Side-chain substitutions in a nanobody designed against a cobalt-precorrin-5B methyltransferase

The target is cobalt-precorrin-5B (C(1))-methyltransferase, an enzyme of vitamin B12 biosynthesis, from a Gammaproteobacteria bacterium. The sequence used may be just one domain of it.

Target sequence: MPIPRLSLVGGFGKISKLAAGHLDLHSRHSRVDLPLLAVEAAALGADAILQEAMRAANTSQQALALAHAAGLPLGERICMMARDQALTIVPPAVTVEVWAIDREGQPVGYAGFAHGIVKLNHEGNNDGDE

The site is mostly helical and rich in leucine and alanine. It takes in target Ile49, Leu50, Glu52, Ala53, Ala56, Gln62, Ala65, Leu66, His68, Ala69 and Ala70 in helices, plus Asp47 and Gly71 in loops. The binder is a 113-residue nanobody, numbered sequentially along its chain.

Starting nanobody: DVQLQASGGGSVQAGGSLRLSCVASQNILEFLIMGWYRQVPGSQRERVALIAGEDPFYAGSVEGRFTISRDNAKNSIYLQMNNLKPEDSAVYYCRAEDLDGYWGQGTQVTVSS

In silico complex, binder last:
Amino acid sequence: MPIPRLSLVGGFGKISKLAAGHLDLHSRHSRVDLPLLAVEAAALGADAILQEAMRAANTSQQALALAHAAGLPLGERICMMARDQALTIVPPAVTVEVWAIDREGQPVGYAGFAHGIVKLNHEGNNDGDE
Amino acid sequence: DVQLQASGGGSVQAGGSLRLSCVASQNILEFLIMGWYRQVPGSQRERVALIAGEDPFYAGSVEGRFTISRDNAKNSIYLQMNNLKPEDSAVYYCRAEDLDGYWGQGTQVTVSS
């Protein structure tokens, strides 16, 4: 009997790439998508100055630390986006949770178990609503 | 509680300069972000400068005219304001990270034309 739960755990940088919808293996490019992090921080209330500081960071972990210091729950938001992306791939019975961790293994974001919505016309486990 | 006291405000003519100081009650090395904000009565506070570690960032309206700096030995941050404009008139506040609570009195800057 299959276990209907999936826990994704990864460094914040990898979770951020998943959150961006980059399941494309070309994402092996070394550059972190700092503009995405700044856009998502803006949606959480980051002002233009904080967004600029985040874009100027050297790593996604540094950009996350800036958002966290400003009281914005960016780690949680990125994990929720990554969970949503993963839910477009897994069978509809599977629930997904996502943990993002820092380089020391400490949690920096979490999205709890959830189900996706799947269109059933062609594939039962590979669809997202528009 | 972290206490931050802003001072150095005053009245100047347009084109003039002022230097604001902000002294913290505890070691400012504990804060990743410190910043200067300003507020005109009836408006929301806006951040005008942020220092992240050693790196400064500015609102577009003040870039090139204002300089934020920190002196860790004195537990202080500063805002050097040059080429002041009437639009810069406001109460100025300093803060470390996004700390909820009391903003304090700030320091008034008034720029006359």

At the start, the nanobody's CDR1 covers target Ala65, Leu66 and Ala69, its CDR2 lies along the stretch from target Ile49 to Ala56, and its CDR3 meets target Ala69 and Ala70. Framework Arg47 forms a salt bridge with target Asp47 and leans on target Ile49.

All structures and outcomes here are computed predictions, so real binding may differ. Each round alters the nanobody and is compared with the parent sequence, meaning the best design up to that point.

Round 1 is Phe57His + Asp100Asn. Phe57 in CDR2 rests against target Glu52, Ala53 and Ala56, while Asp100 in CDR3 has no steady contact. The variant ranks far lower and is dropped. No reliable binding geometry emerges. A smaller, more polar ring may suit the alanine surface poorly, though either substitution could be responsible.

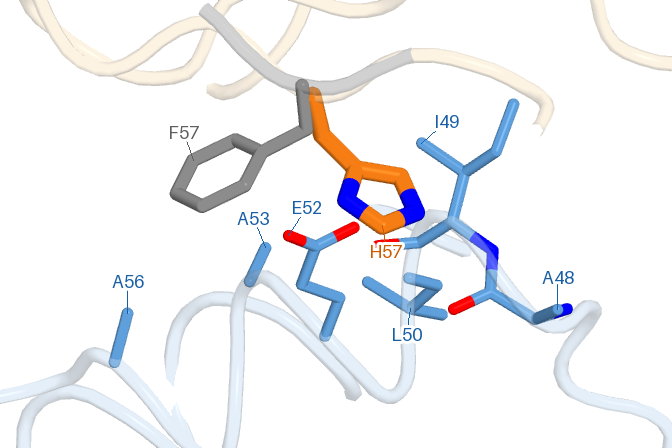
Phe57His is overlaid on the parent's pose near target Glu52, Ala53 and Ala56, with the old side chain gray, the new one orange and target residues blue. Here and below, any dashes link polar atoms that lie close in one sampled model; the description keeps to bonds found in a majority of the models.

Round 2 combines Ile33Gly + Asp98Asn. Ile33 in CDR1 contacts target Leu66 and Ala69. Asp98 in CDR3 touches target Ala70 and makes a backbone-to-backbone hydrogen bond with target Ala69. The pair underperforms badly in silico, and its placement on the target is uncertain. Glycine removes a whole hydrophobic side chain, whereas asparagine keeps roughly the shape of aspartate, so I suspect position 33 more.

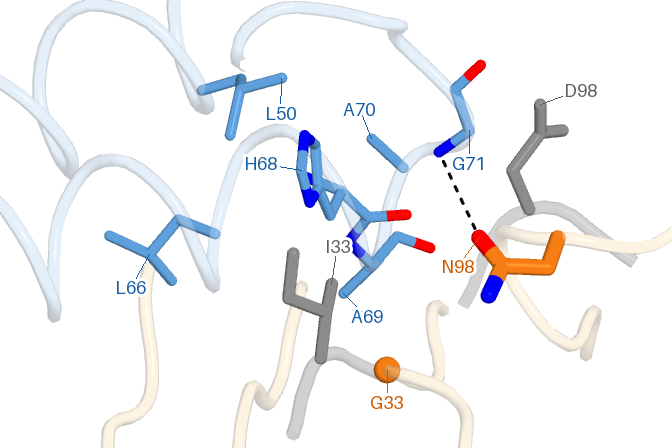
Ile33Gly + Asp98Asn is shown with target Leu66, Ala69 and Ala70.

Round 3 brings Leu32Phe + Leu50Ile + Phe57Trp. Leu32 in CDR1 sits on target Ala65, Leu66 and Ala69, the nanobody's Leu50 in CDR2 meets target Ile49 and Leu50, and Phe57 covers target Glu52, Ala53 and Ala56. Together they are predicted to destabilize the complex severely, with no well-defined arrangement left. All three remain hydrophobic, which suggests that size and shape matter too.

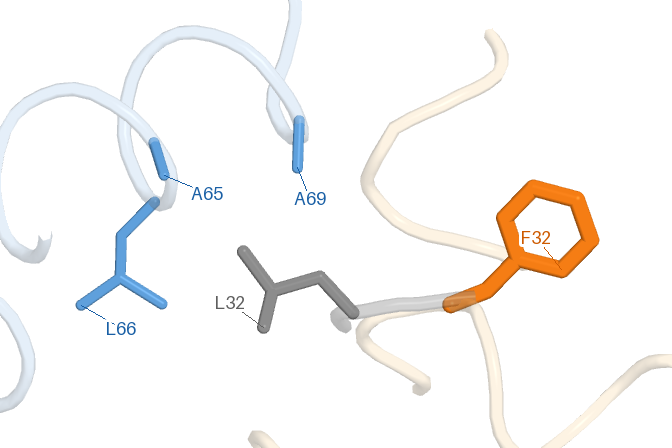
Leu32Phe is overlaid on the parent's pose beside target Ala65, Leu66 and Ala69.

Round 4 tries Leu32Trp + Tyr58Arg + Ala59Val. Leu32 contacts target Ala65, Leu66 and Ala69. In CDR2, Tyr58 grazes target Ile49 and Glu52, and Ala59 just reaches target Ile49. This variant ranks much lower and cannot be placed reliably. Tryptophan may be too bulky for position 32, although the other substitutions confound that reading. The starting design remains the parent sequence.

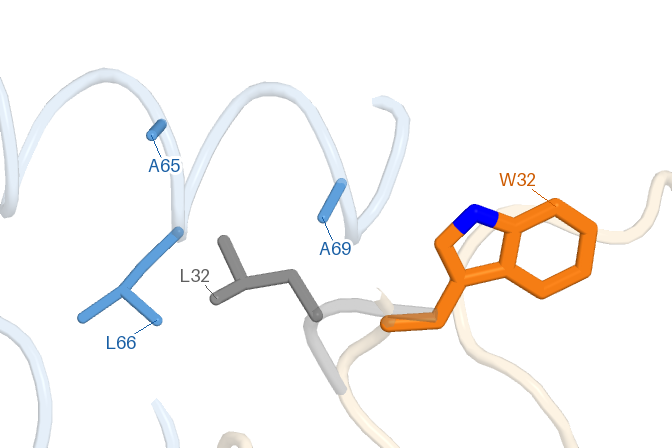
Leu32Trp is superimposed on the parent's pose at target Ala65, Leu66 and Ala69.

Round 5 is Leu32Ile + Gly53Phe. Leu32 lies against target Ala65, Leu66 and Ala69, and Gly53 in CDR2 makes no consistent contact. The variant outperforms the parent sequence in silico and replaces it. Ile32 keeps the same partners, Phe53 reaches target Gln62 and Leu66, and the nanobody's Ala52 now meets target Leu66 too. Covering an exposed leucine with an aromatic ring is a plausible source of the gain, but the two substitutions share the credit.

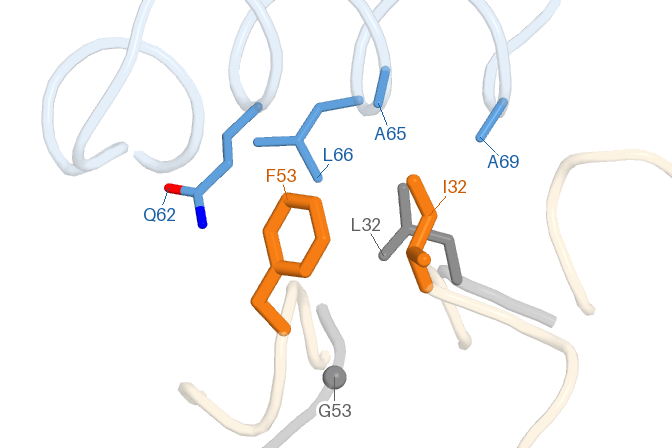
Leu32Ile + Gly53Phe is shown with target Gln62, Ala65, Leu66 and Ala69.

Round 6 tests Ile33Ala + Leu50Gly + Tyr58Phe. Ile33 contacts target Leu66 and Ala69, the nanobody's Leu50 contacts target Ile49 and Leu50, and Tyr58 skims target Ile49 and Glu52. A large drop in rank follows, with no dependable model of the complex. Trimming two aliphatic side chains probably leaves gaps over the target's hydrophobic residues, though the lost tyrosine hydroxyl may also count.

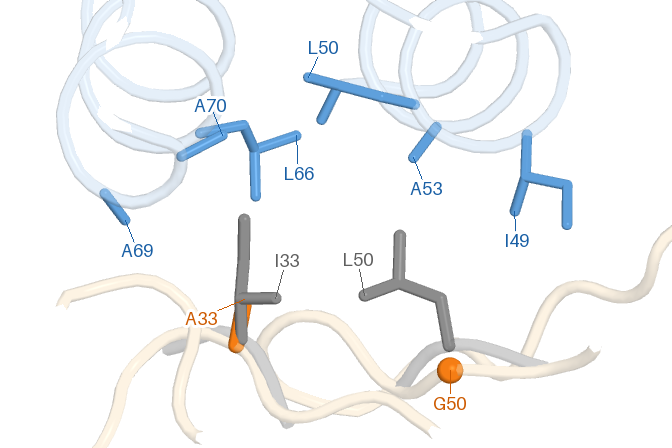
Ile33Ala + Leu50Gly is overlaid on the parent's pose near target Ile49, Leu50, Leu66 and Ala69.

Round 7 pairs Phe53Leu + Tyr58His. Phe53 lies on target Gln62 and Leu66, and Tyr58 is at the fringe of target Ile49 and Glu52. The pair underperforms by a wide margin in silico, and the docking becomes uncertain. Leucine may not replace the broad face of the phenyl ring, or Tyr58 may help shape CDR2. This round cannot separate the two.

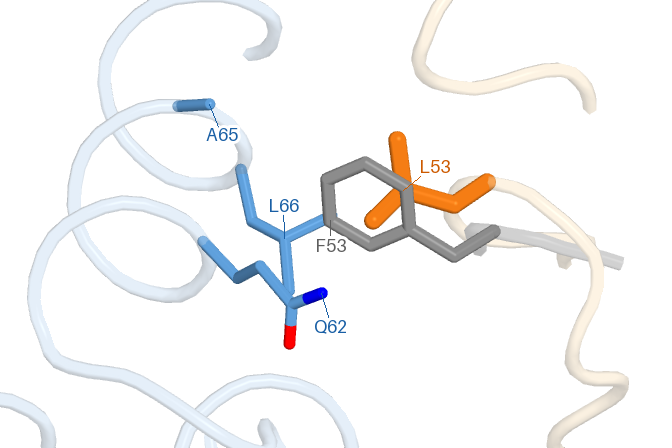
Phe53Leu is shown next to target Gln62, Ala65 and Leu66.

Round 8 makes a single substitution, Leu50Arg, where the nanobody's leucine meets target Ile49 and Leu50. It is predicted to destabilize the complex greatly, and no clear binding mode survives. The likely reason is that a long, charged side chain is costly to bury against aliphatic residues that offer it no hydrogen bonds.

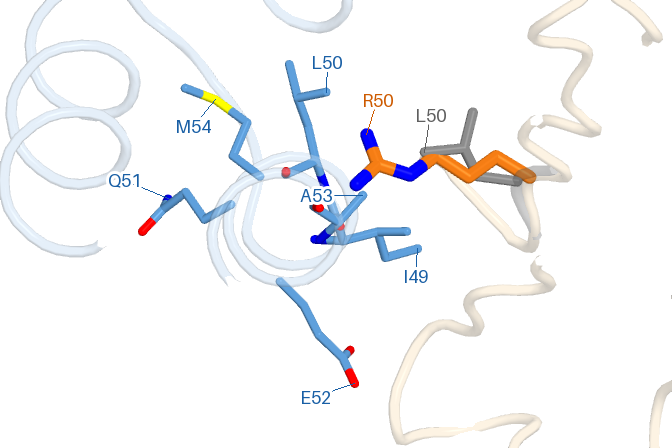
Leu50Arg is overlaid on the parent's pose by target Ile49, Leu50 and Ala53.

Round 9 is Phe57Ile, at the ring covering target Glu52, Ala53 and Ala56. The variant ranks far lower, without a trustworthy orientation on the target. Isoleucine is hydrophobic too, so the loss points to shape. Alanines leave a shallow surface on a helix, which a flat ring probably covers better than a short, branched chain. With histidine and tryptophan also appearing in losing variants, the preference may be for phenylalanine specifically.

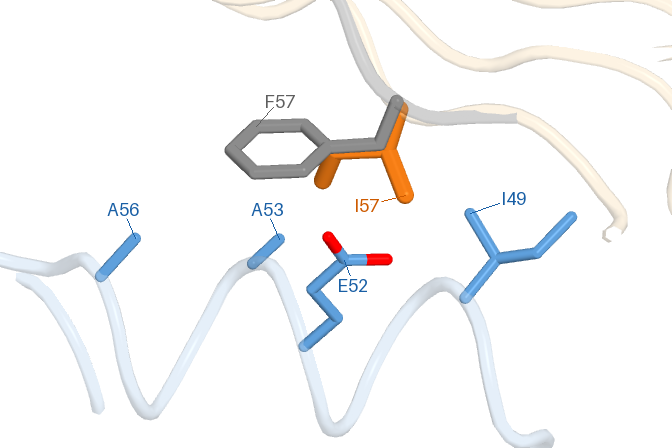
Phe57Ile is superimposed on the parent's pose at target Glu52, Ala53 and Ala56.

Round 10 is Leu99Gly, at a CDR3 residue with no steady target contact. This is predicted to stabilize the complex, and the variant becomes the parent sequence. Gly99 forms a backbone-to-backbone hydrogen bond with target Ala69, while Asp98 loses its equivalent bond and Ile32 loses contact with target Leu66. Glycine allows backbone angles that other residues disfavor, so it may let the loop meet the end of the target helix with less strain.

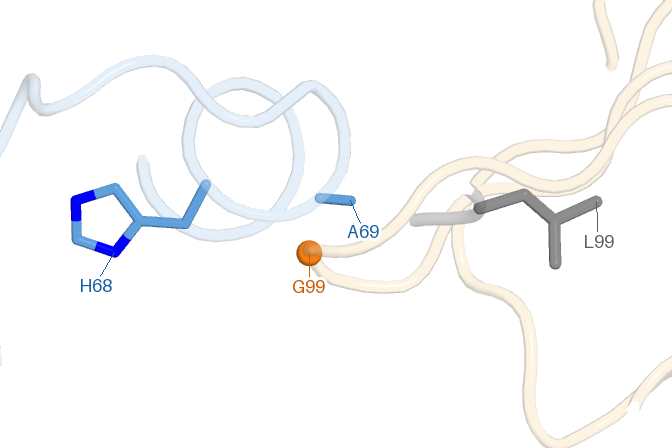
Leu99Gly is shown near target His68 and Ala69, with the earlier binder overlaid on the variant's pose.

Round 11 combines Ile33Leu + Leu50Ile + Ala52Met. Ile33 contacts target Leu66 and Ala69, the nanobody's Leu50 now rests on target Ile49, and Ala52 meets target Leu66. The combination ranks much lower, and the prediction settles on no convincing complex. Swapping leucine and isoleucine moves a branch point, and methionine adds length. Any of these could disturb a close fit.

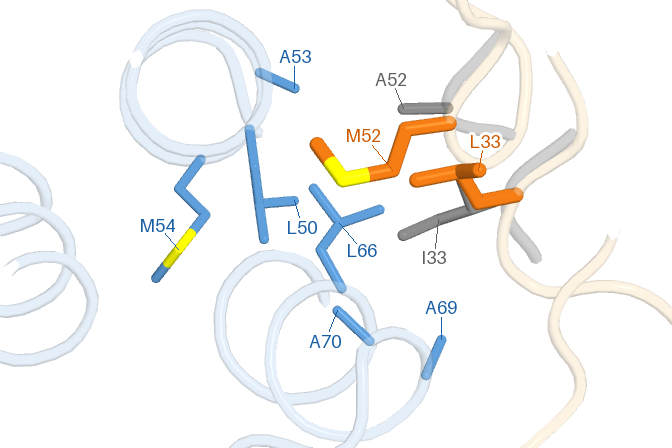
Ile33Leu + Ala52Met is overlaid on the parent's pose near target Leu50, Leu66 and Ala69.

Round 12 brings Met34Leu + Glu54Gly + Asp98Asn. Neither Met34 in CDR1 nor Glu54 in CDR2 contacts the target consistently, and Asp98 now only brushes target Ala69. The variant outperforms the parent sequence in silico, so all three are carried forward. Leu34 and Gly54 still make no steady contact, Asn98 still brushes target Ala69, and Ala52 eases away from target Leu66. These contacts do not explain the gain, which might come from loop shape or the removal of two negative charges. Asn98 is tolerated here, which adds to the suspicion on Ile33Gly in round 2.

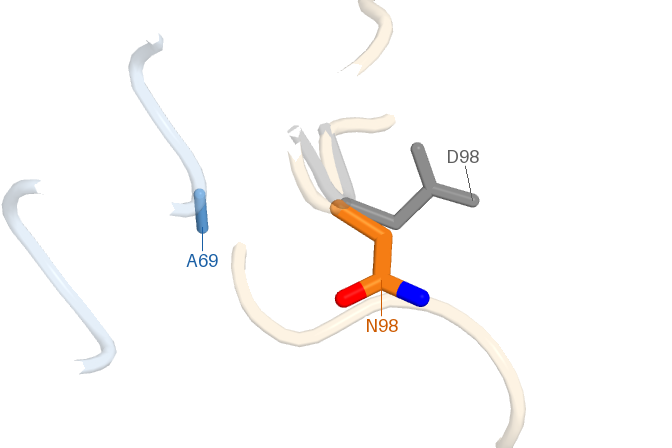
Asp98Asn is shown beside target Ala69.

Round 13 tries Ile33Arg + Gly99His. Ile33 sits on target Leu66 and Ala69, and Gly99 hydrogen-bonds to the backbone of target Ala69. The pair is predicted to destabilize the complex heavily, leaving the nanobody's position unresolved. Arginine would bring charge onto a nonpolar patch, and histidine would restrict the backbone at position 99. Either could be enough.

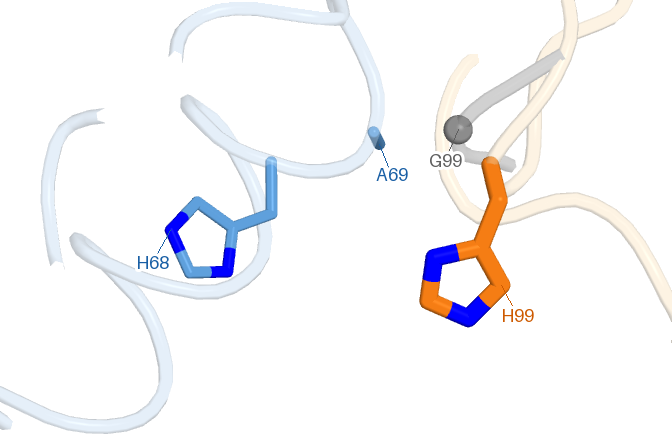
Gly99His is overlaid on the parent's pose near target His68 and Ala69.

Round 14 is Ile32Met, at the CDR1 side chain contacting target Ala65 and Ala69. It underperforms severely in silico. Met32 reaches the same alanines, so the list of partners gives no explanation. Perhaps a compact, branched side chain such as leucine or isoleucine fits this spot better than flexible methionine.

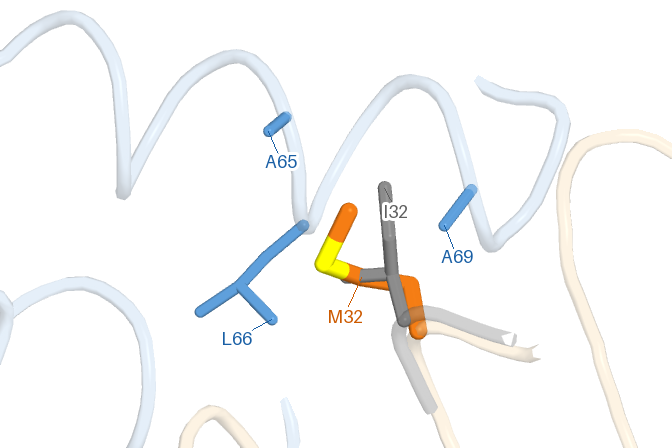
Ile32Met is shown with target Ala65, Leu66 and Ala69.

Round 15 is Ala59Leu, where the alanine by now rests against target Ile49. The rank is essentially unchanged, and the parent sequence keeps its alanine. Leu59 only grazes target Ile49, which suggests an edge position where extra bulk fits but adds nothing.

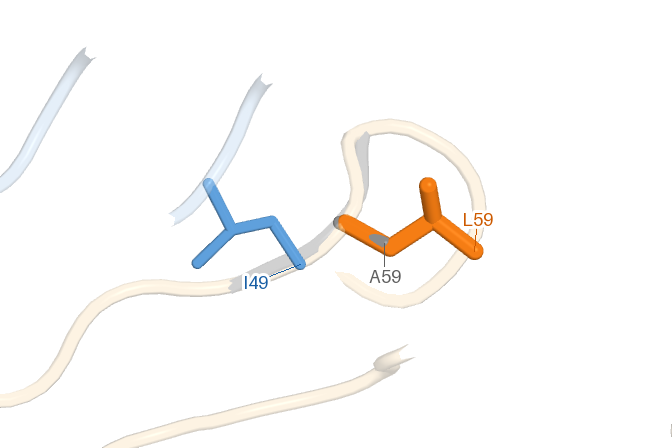
Ala59Leu is shown next to target Ile49.

Round 16 is Asn98Phe, at a residue in slight contact with target Ala69. The variant ranks far below the parent sequence. Phe98 makes similarly slight contact, but the backbone hydrogen bond between Gly99 and target Ala69 disappears. The large ring probably shifts CDR3 without finding a surface of its own to cover.

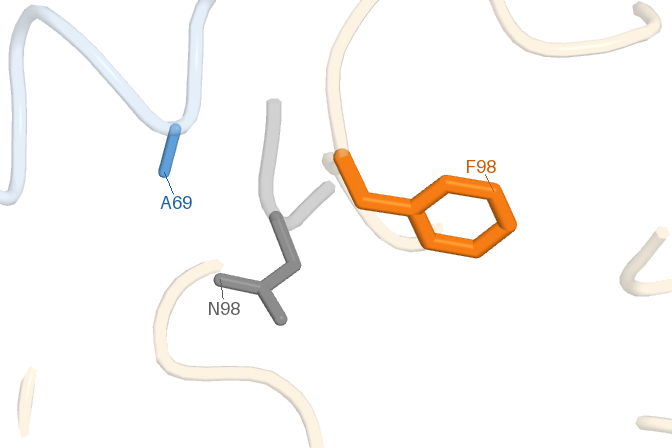
Asn98Phe is shown beside target Ala69.

Round 17 tests Ala52Phe + Glu97Trp + Asp100Asn. Ala52 lightly touches target Leu66, while in CDR3 Glu97 skims target Ala69 and Ala70 and Asp100 skims target Ala69. The variant underperforms by a large margin in silico and is dropped, with no reliable complex predicted. Two new aromatic rings may crowd the interface, though Asp100Asn, also present in round 1, cannot be cleared.

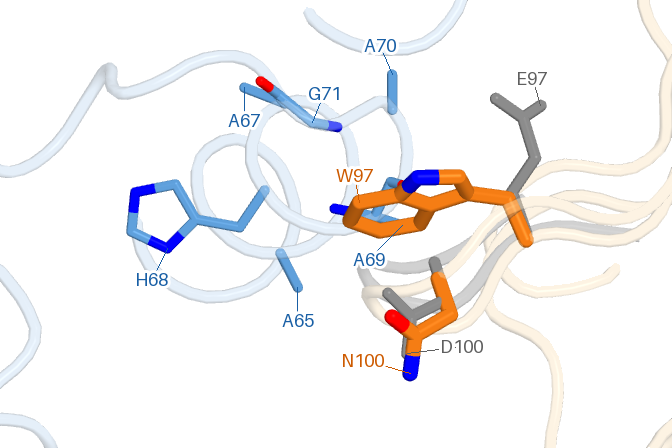
Glu97Trp + Asp100Asn is overlaid on the parent's pose near target His68, Ala69 and Ala70.

The best design overall is the one from round 12, carrying Leu32Ile + Met34Leu + Gly53Phe + Glu54Gly + Asp98Asn + Leu99Gly. It ranks far higher than the starting nanobody, and its interface is predicted with confidence.

Final nanobody: DVQLQASGGGSVQAGGSLRLSCVASQNILEFIILGWYRQVPGSQRERVALIAFGDPFYAGSVEGRFTISRDNAKNSIYLQMNNLKPEDSAVYYCRAENGDGYWGQGTQVTVSS

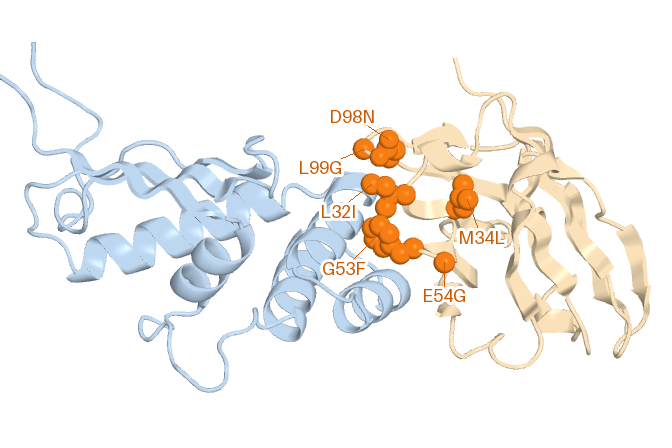
The whole final complex is shown with the target pale blue, the nanobody pale orange and the side chains that differ from the start as orange spheres.

For this target, the predictions favor closely fitted hydrophobic side chains with a few polar anchors. In CDR1, they favor branched aliphatic residues: Ile32 over target Ala65 and Ala69, and Ile33 over target Leu66 and Ala69. In CDR2, they favor the nanobody's Leu50 against target Ile49, Phe53 over target Gln62 and Leu66, and Phe57 across target Glu52, Ala53 and Ala56. The polar anchors are the salt bridge from framework Arg47 to target Asp47, which no round tests, and the backbone hydrogen bond from Gly99 to target Ala69, best accompanied by a small polar residue at position 98. Nanobody position 59 accepts alanine or leucine.

The clearest things to avoid in the nanobody, each tested alone, are methionine at 32, arginine at 50, isoleucine at 57 and phenylalanine at 98. With less certainty, because they come in combinations, the predictions also disfavor large rings at 32 and 97, added bulk at 52, and shrinking or charging 33. Even a swap between similar hydrophobic residues can be costly here, so shape deserves as much attention as hydrophobicity.